Side-chain swaps in a nanobody against ribonuclease VapC

The target is ribonuclease VapC from Actinomycetes: MIIADTNVVSELFKPTPDPRVIAWLENASDVTITAVTVGEIWAGIENLPDGRRKTGLRELAEDLFSEFGAEIQDYDFAAAHIYGQIVSARRRLGRPIGYADAQIASICAANGWPVATRNVKDFTDIGIEVINPWDG

The starting nanobody, numbered sequentially along its chain, is: EVQLVESGGGLVQPGGSLTLSCAASGSTISFYKMAWYRQAPGKKRELVAGIGFLGKPTYMDSVKGRFTISRDNAKNSVYLQMNSLRAEDTAVYYCAAKPLRNEDGIVYWGQGTLVTVSS

Co-folded model of the target and the binder:
């Protein structure tokens, strides 16, 4: 499986998503997301003013998350154990990692799965494979 | 906006098979959730099968295991393979497209193709 981070998923919510990301998602057979990403997307949507745009984005989110279904990965005990190692290692390198990215990386590490992201540098040097859908 | 044209309908005996096609133009279907609906005379239009833009299919209970929805974004087309057809499958079948971002609640419809299952 490949875990798409929040910026890959967020691309689908743009008025004109990058065709490279769409094509990558269409051709990938084993992609999922995390509950961390689900939470971030919902928070972004719920912060919008009420109206047609918010309603349309809620519907998109519901449809999209249902496509991943039971394969959406939780931030569980195994991932939480790895989290401290990742955060500490990145801090020692002088390249601290954000809270949500560290949780996503921990889930990837716990499963032995790659992360797909636009921001490759956010996930380097933590022992997981990193894929950039914008590179084609 | 997208235009949809269905084809492949016709007369078939019970137990037979048909493949419906929906050809899209005006926009790539990559940005649309696609579906097949059907409407029998005197009945309300009902969702038969849907397919998300990532390719996850959904089916109404009565067609599960008999019908298969698929999409081919390169050909800008959606298909419904209908096997083990029954008399109750007789209806006009419509292709529908719903934009990925759908602030206005718009659904685009084809003109429909008639499927008749009769011995």
């Amino acid at each position: 499986m490949i875990i798409a981070d929040t910026n890959v998923v967020s691309e689908l919510f743009k008025p004109t998503p990058d065709p490279r990301v769409i094509a990558w998602l269409e051709n990938a057979s084993d992609v999922t997301i995390t509950a961390v990403t689900v939470g971030e997307i919902w928070a972004g949507i719920e912060n919008l003013p009420d109206g047609r745009r918010k309603t349309g984005l809620r519907e998109l989110a519901e449809d999209l998350f249902s496509e991943f279904g039971a394969e959406i990965q939780d931030y569980d005990f195994a991932a939480a154990h790895i989290y401290g190692q990742i955060v500490s290692a990145r801090r020692r390198l002088g390249r601290p990692i954000g809270y949500a990215d560290a949780q996503i990386a921990s889930i990837c590490a716990a499963n032995g799965w790659p992360v797909a992201t636009r921001n490759v540098k956010d996930f380097t040097d933590i022992g997981i494979e990193v894929i950039n859908p914008w590179d084609g | 906006e997208v235009q949809l044209v269905e084809s492949g309908g016709g007369l078939v005996q019970p137990g037979g098979s048909l493949t419906l096609s929906c050809a899209a133009s005006g926009s790539t279907i990559s940005f649309y959730k696609m579906a097949w609906y059907r409407q029998a005379p005197g009945k309300k239009r009902e969702l038969v099968a849907g397919i998300g833009f990532l390719g996850k299919p959904t089916y109404m209970d009565s067609v599960k295991g008999r019908f298969t929805i698929s999409r081919d974004n390169a050909k800008n087309s959606v298909y419904l393979q209908m096997n083990s057809l029954r008399a109750e499958d007789t209806a006009v079948y419509y292709c529908a497209a719903k934009p990925l971002r759908n602030e206005d609640g718009i659904v685009y419809w084809g003109q429909g193709t008639l499927v008749t299952v009769s011995s």

Every structure and binding outcome described here is a computational prediction, not a measurement.

The first variant, N102S, shortens an asparagine in the nanobody's CDR3 loop that only grazes the target's G56. The predicted effect on binding, judged against the starting design, is a reduction, so N102 stays. The variant cannot be placed reliably on the target, and so faint a contact does not explain why.

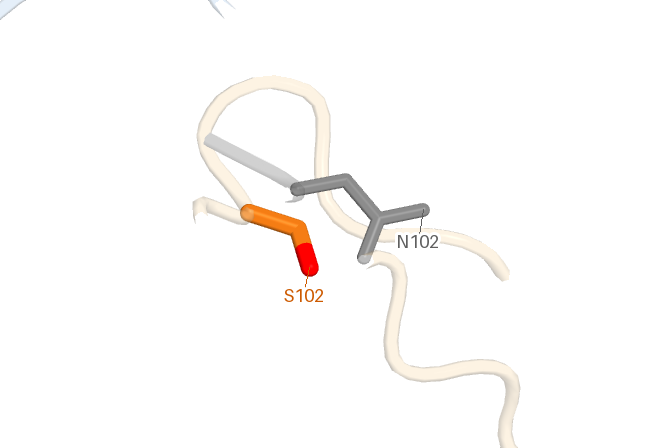
N102S, with the old side chain in gray and the new in orange; target residues, blue in other close-ups, are too distant to be drawn. The close-ups each come from a single predicted structure, whose polar contacts are dashed; some don't hold up in repeat predictions, and the text doesn't count them.

R101K changes the neighboring arginine, which rests against the target's P15 and L57, close to the like-charged R53. The swap is worth a look, because it keeps the positive charge yet is predicted to impair binding. No clear binding position emerges, and R101 is retained. Arginine's broad, flat tip may offer packing that lysine cannot.

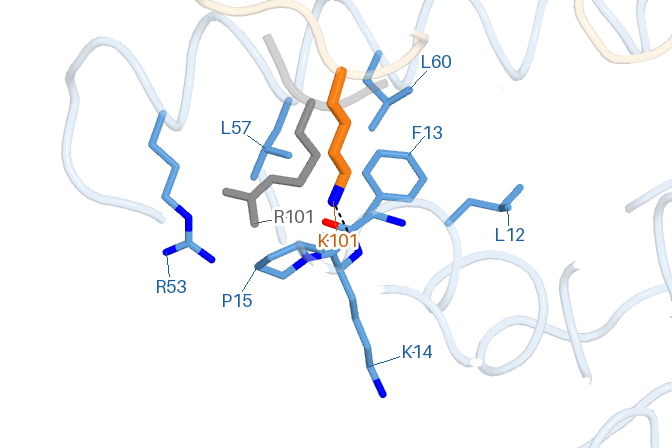
R101K with the target's F13, K14, P15, R53 and L57.

D104T removes a CDR3 aspartate that forms a salt bridge with the target's R52. Predicted binding after the swap remains comparable, and the design is left as it is. Threonine only brushes R52, which suggests that this salt bridge contributes little.

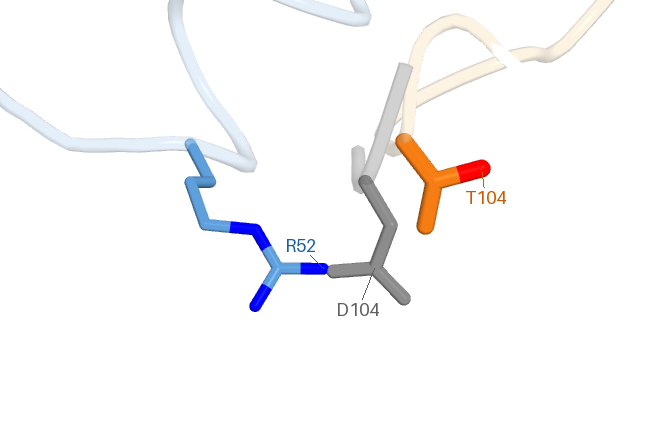
D104T beside the target's R52.

In CDR1, S30L replaces a serine that hydrogen-bonds to the target's E26. The computed outcome, compared with the starting design, is a loss, so serine stays. The new contacts are uncertain, but leucine's side chain cannot make that bond and probably makes a poor neighbor for a carboxylate.

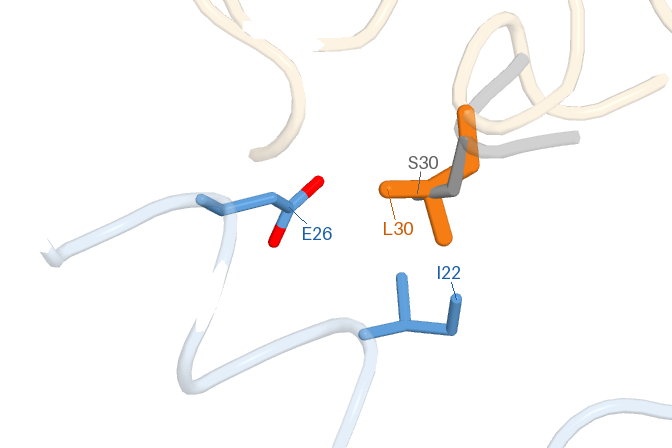
S30L with the target's I22 and E26.

K56Y puts an aromatic ring in CDR2, where lysine hydrogen-bonds to the backbone of the target's S66 and lies against E67. The predicted effect on binding is a reduction, and the swap is dropped. The variant has no dependable placement; tyrosine may be unable to reproduce lysine's fit along this stretch of helix.

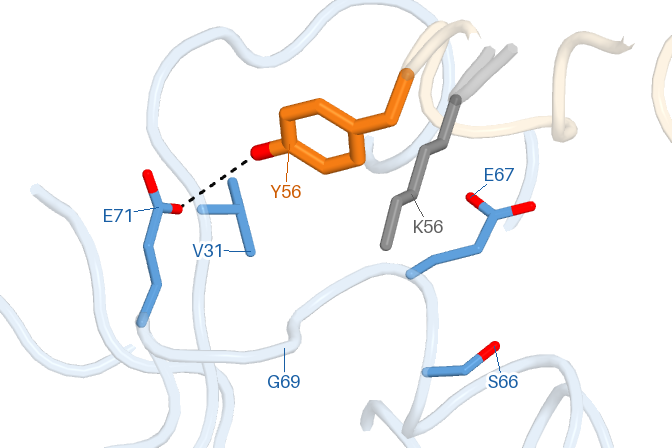
K56Y with the target's S66, E67, G69 and E71.

K56E reverses the charge of the same lysine beside the target's S66 and E67. It merits a look because it is predicted to impair binding severely, and it is not kept. The complex is left unresolved, though repulsion from the target's E67 is a plausible cause.

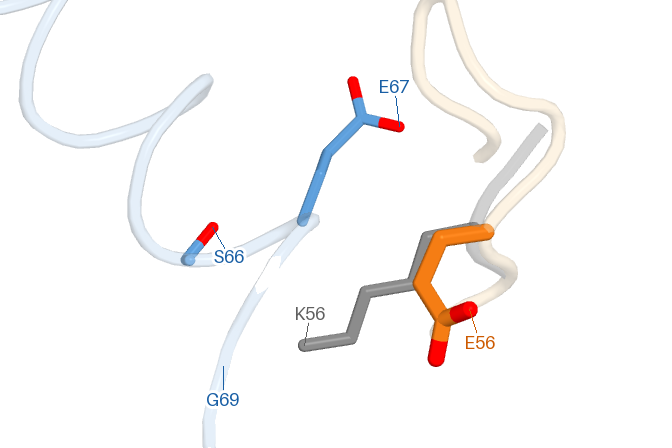
K56E laid onto the earlier design's pose, with the target's S66, E67 and G69.

K33E reverses a charge in CDR1, where lysine packs against the target's D63 and forms a salt bridge with it. Predicted binding deteriorates sharply, so K33 remains. No trustworthy arrangement emerges, probably because an attractive pair has become two acids facing each other.

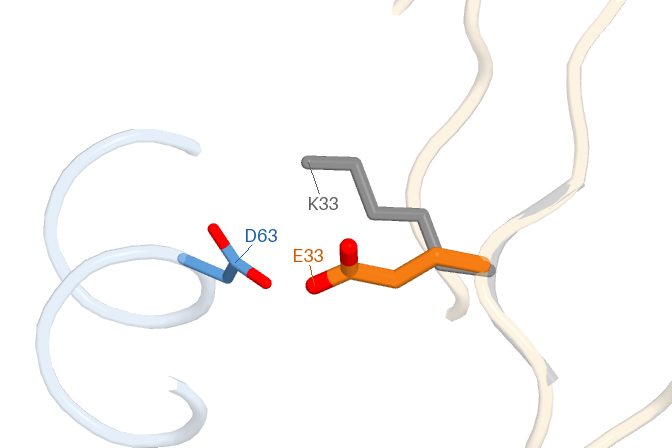
K33E laid onto the earlier design's pose, with the target's D63.

K56I gives a branched hydrocarbon to the position beside the target's S66 and E67. The computed outcome, still against the starting design, is a large loss, and lysine stays. The variant's placement is uncertain. Isoleucine has no polar tip and is bulky near the backbone, either of which could matter here.

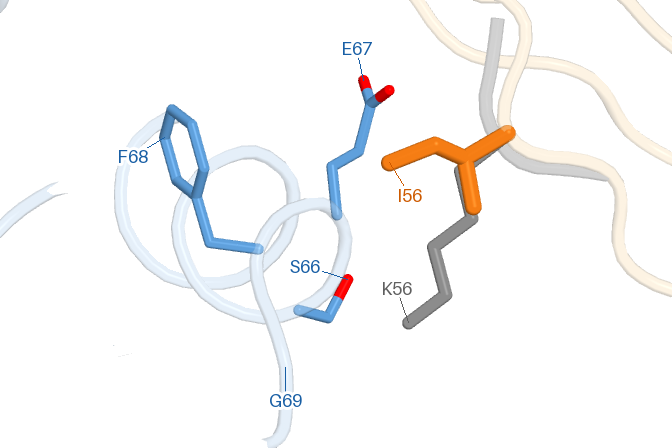
K56I laid onto the earlier design's pose, with the target's S66, E67, F68 and G69.

L54F enlarges a CDR2 leucine that touches the target's L25, E67 and F68 and hydrogen-bonds to E67 through its backbone. The predicted effect on binding is a large improvement, making this the best design so far. Phenylalanine keeps those contacts and also reaches the target's L12 and L64. Next door, the binder's F53 trades the target's L64 for I22 and E26, while the binder's K56 gains a salt bridge to the target's E71. The ring seems to fill a hydrophobic patch that leucine only partly covers.

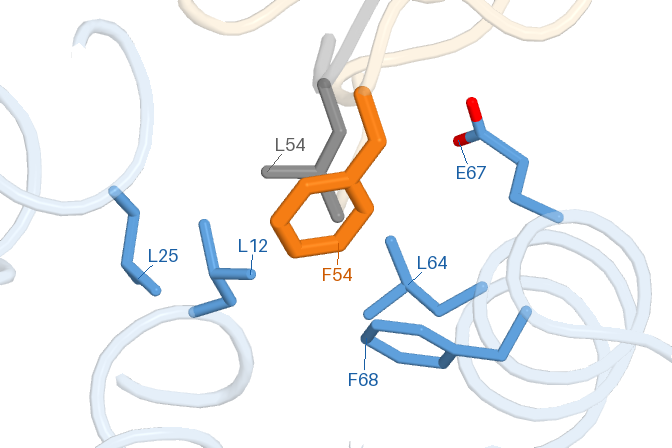
L54F with the target's L12, L25, L64, E67 and F68.

With F54 carried forward, K56H replaces a lysine that now pairs with the target's E71 and meets E67 through packing and a backbone hydrogen bond. The swap is of interest because it hardly moves predicted binding; K56 is kept. Histidine loses the salt bridge but preserves the E67 contacts, adds a hydrogen bond to that residue's backbone and touches the target's F68. A full positive charge appears dispensable, at least alongside F54, if a polar replacement fits.

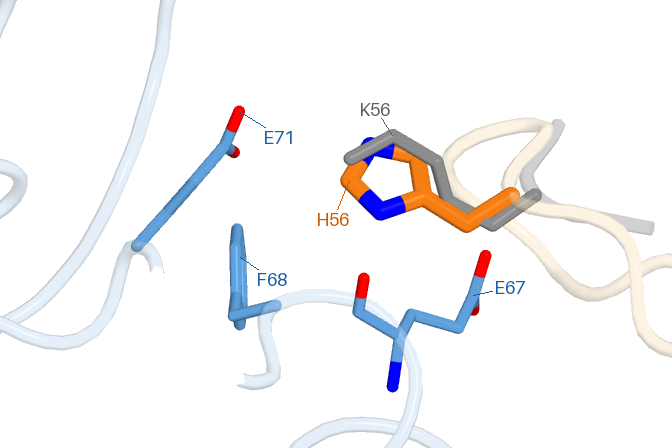
K56H with the target's E67, F68 and E71.

G52I adds a side chain to a CDR2 glycine in glancing contact with the target's E67. Modelled binding deteriorates greatly, and glycine stays. The nanobody finds no convincing position. There may be no room for isoleucine, or the loop may need glycine's backbone freedom.

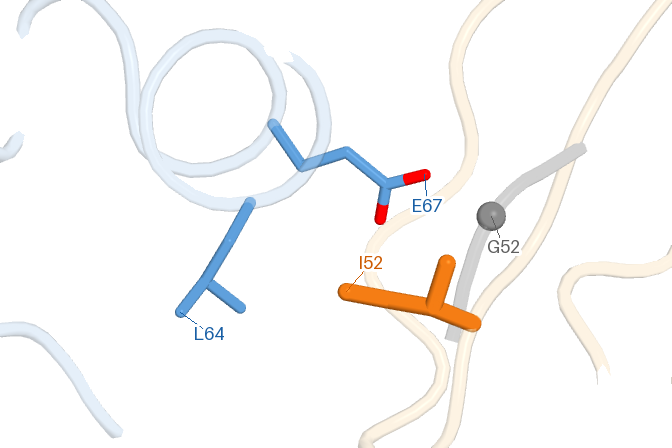
G52I with the target's L64 and E67.

F54T puts a small polar residue in place of the ring that contacts the target's L12, L25, L64, E67 and F68. The predicted outcome, against the best design so far, is a large loss, so F54 is retained. Threonine's contacts cannot be assigned, but with phenylalanine also beating leucine, this site appears to reward hydrophobic bulk.

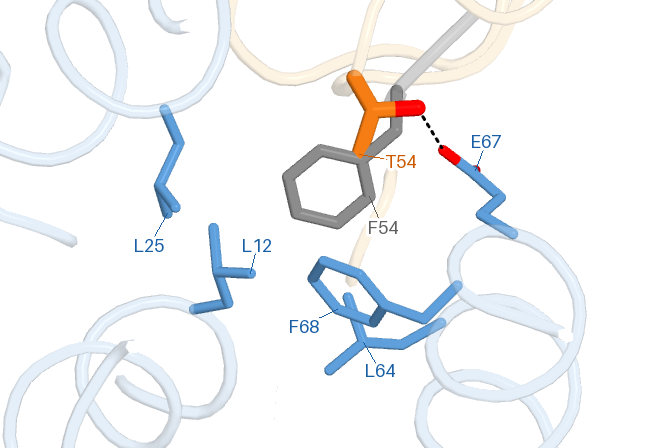
F54T with the target's L12, L25, L64, E67 and F68.

F31L trims a CDR1 phenylalanine that leans on the target's I22. The expected effect on binding is an improvement, and L31 joins F54 in the best design so far. Leucine holds on to I22 and adds the target's P17, although the binder's K98 loses a salt bridge to the target's D63. A smaller, branched side chain may nestle against these two nonpolar residues better than a flat ring.

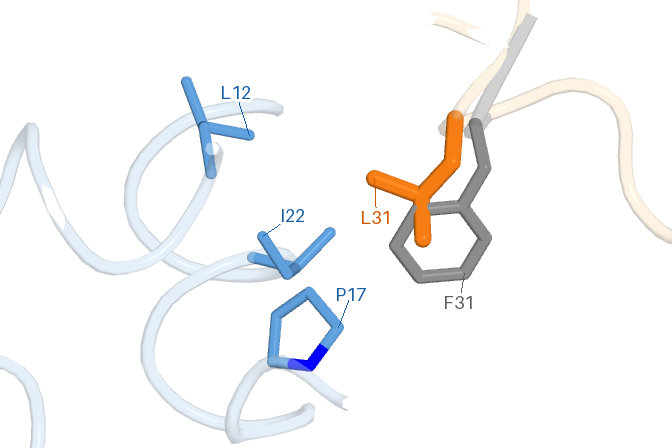
F31L with the target's L12, P17 and I22.

F53I replaces a CDR2 phenylalanine that sits against the target's L12, I22, L25 and E26 and hydrogen-bonds to E67 through its backbone. The swap is informative because it is predicted to impair binding greatly, so F53 stays. Isoleucine keeps that bond but none of the packing. The binder's G55 and K56 also lose their backbone hydrogen bonds to E67, and its framework residue N73 loses a hydrogen bond to the target's E26. The ring probably both covers the patch and helps seat the surrounding loop.

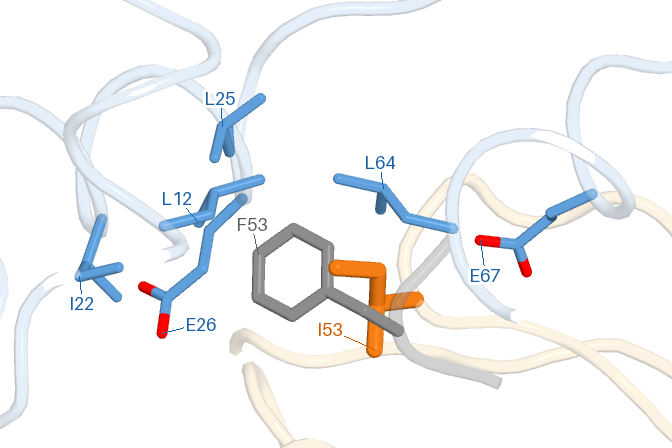
F53I with the target's L12, I22, L25, E26 and E67.

L31G removes the CDR1 side chain now touching the target's P17 and I22. Predicted binding deteriorates, and leucine stays. Glycine makes no lasting contact with the target, while the binder's K98 regains its bridge to the target's D63. Both swaps here suggest that nonpolar packing is worth more than that bridge.

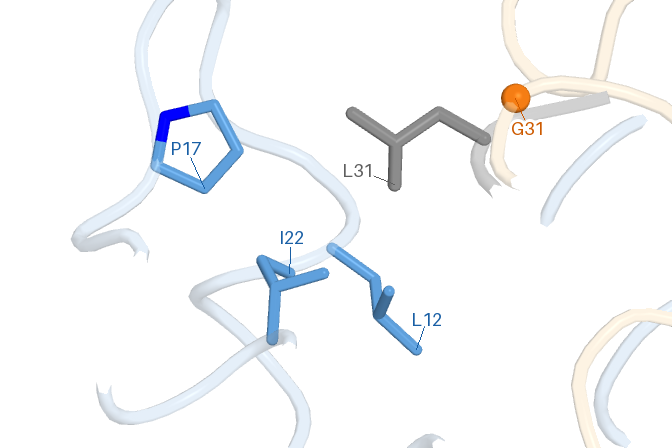
L31G with the target's L12, P17 and I22.

E103R reverses the charge of a CDR3 glutamate lying against the target's R52 and R53. The computed outcome, compared with the best design so far, is a large loss, so E103 is kept. The bound arrangement is unclear, but an arginine set beside two others is likely to be repelled.

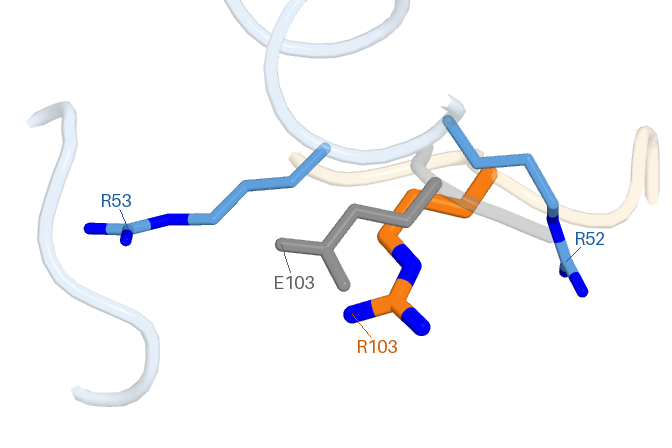
E103R with the target's R52 and R53.

L100I shifts the branch point of a CDR3 leucine that touches the target's L60. The predicted effect on binding is neutral, and leucine is left in place. Isoleucine makes the same contact, suggesting that this spot accepts either shape of medium-sized nonpolar side chain.

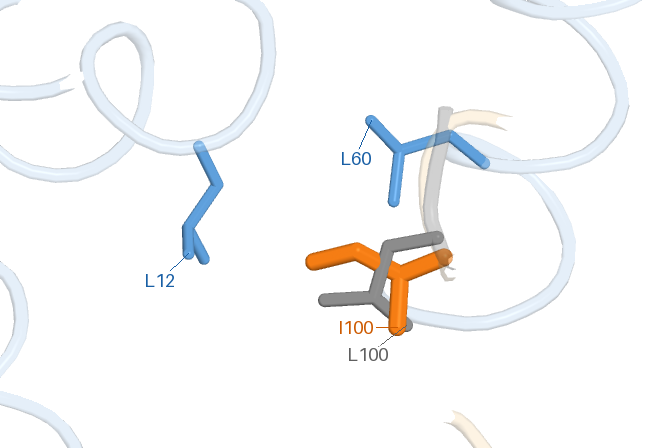
L100I with the target's L12 and L60.

F53Y adds a hydroxyl to the CDR2 ring that rests on the target's L12, I22, L25 and E26. It deserves a look because so small an addition is predicted to impair binding severely, and phenylalanine is retained. Tyrosine keeps only the backbone hydrogen bond to the target's E67. The binder's S30 gains packing against E26, but its L31, R101 and D104 lose their contacts with the target's P17, K14 and R52, respectively. The hydroxyl may find neither room nor a partner in this largely nonpolar patch, displacing the ring and shifting the other loops.

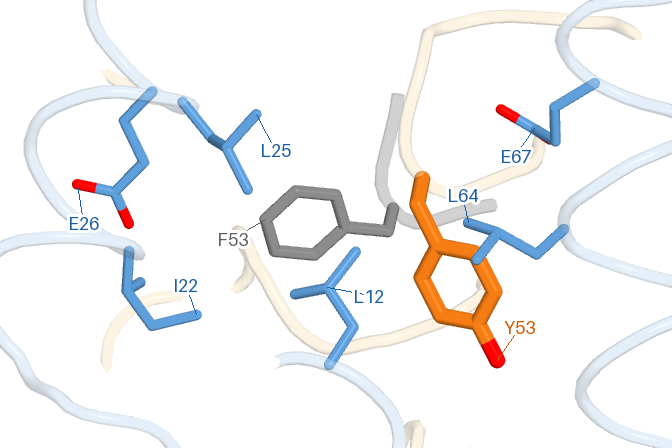
F53Y with the target's L12, I22, L25, E26 and E67.

The best design overall carries L54F and F31L. It is predicted to bind far better than the starting nanobody, with moderate confidence in the modelled interface. Its sequence is: EVQLVESGGGLVQPGGSLTLSCAASGSTISLYKMAWYRQAPGKKRELVAGIGFFGKPTYMDSVKGRFTISRDNAKNSVYLQMNSLRAEDTAVYYCAAKPLRNEDGIVYWGQGTLVTVSS

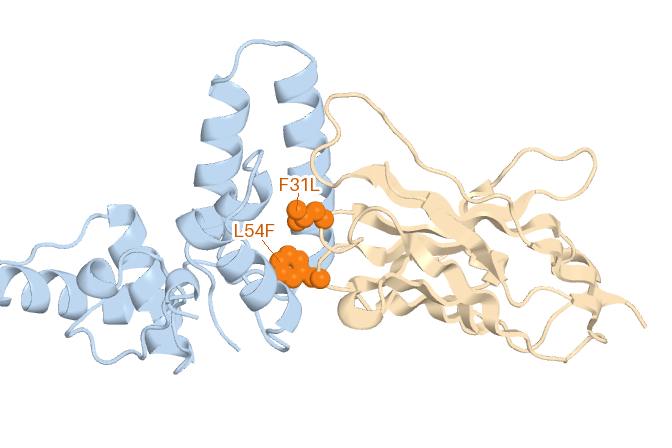
The whole final complex, with the target in pale blue, the nanobody in pale orange and the side chains from F31L and L54F as orange spheres.

For this target, the predictions favor a binder that covers the hydrophobic patch formed by L12, I22, L25, L64 and F68. Phenylalanines at binder positions 53 and 54 carry that contact, while the backbone of positions 53 to 56 hydrogen-bonds to the target's E67. Leucine at 31 extends the packing to the target's P17, and either leucine or isoleucine at 100 suits its L60. Around this core, the favored side chains are serine at 30 facing the target's E26, lysine at 33 facing D63, lysine or histidine at 56 along E67, arginine at 101 against P15 and L57, and glutamate at 103 beside R52 and R53. Glycine at 52 and asparagine at 102 are best left alone, whereas 104 accepts threonine as well as aspartate.

The predictions argue against facing like charges at binder positions 33, 56 and 103, putting leucine at 30 or isoleucine or tyrosine at 56, and removing the side chain at 31. They also strongly disfavor trading either central ring for a smaller side chain, or adding a hydroxyl to the one at 53.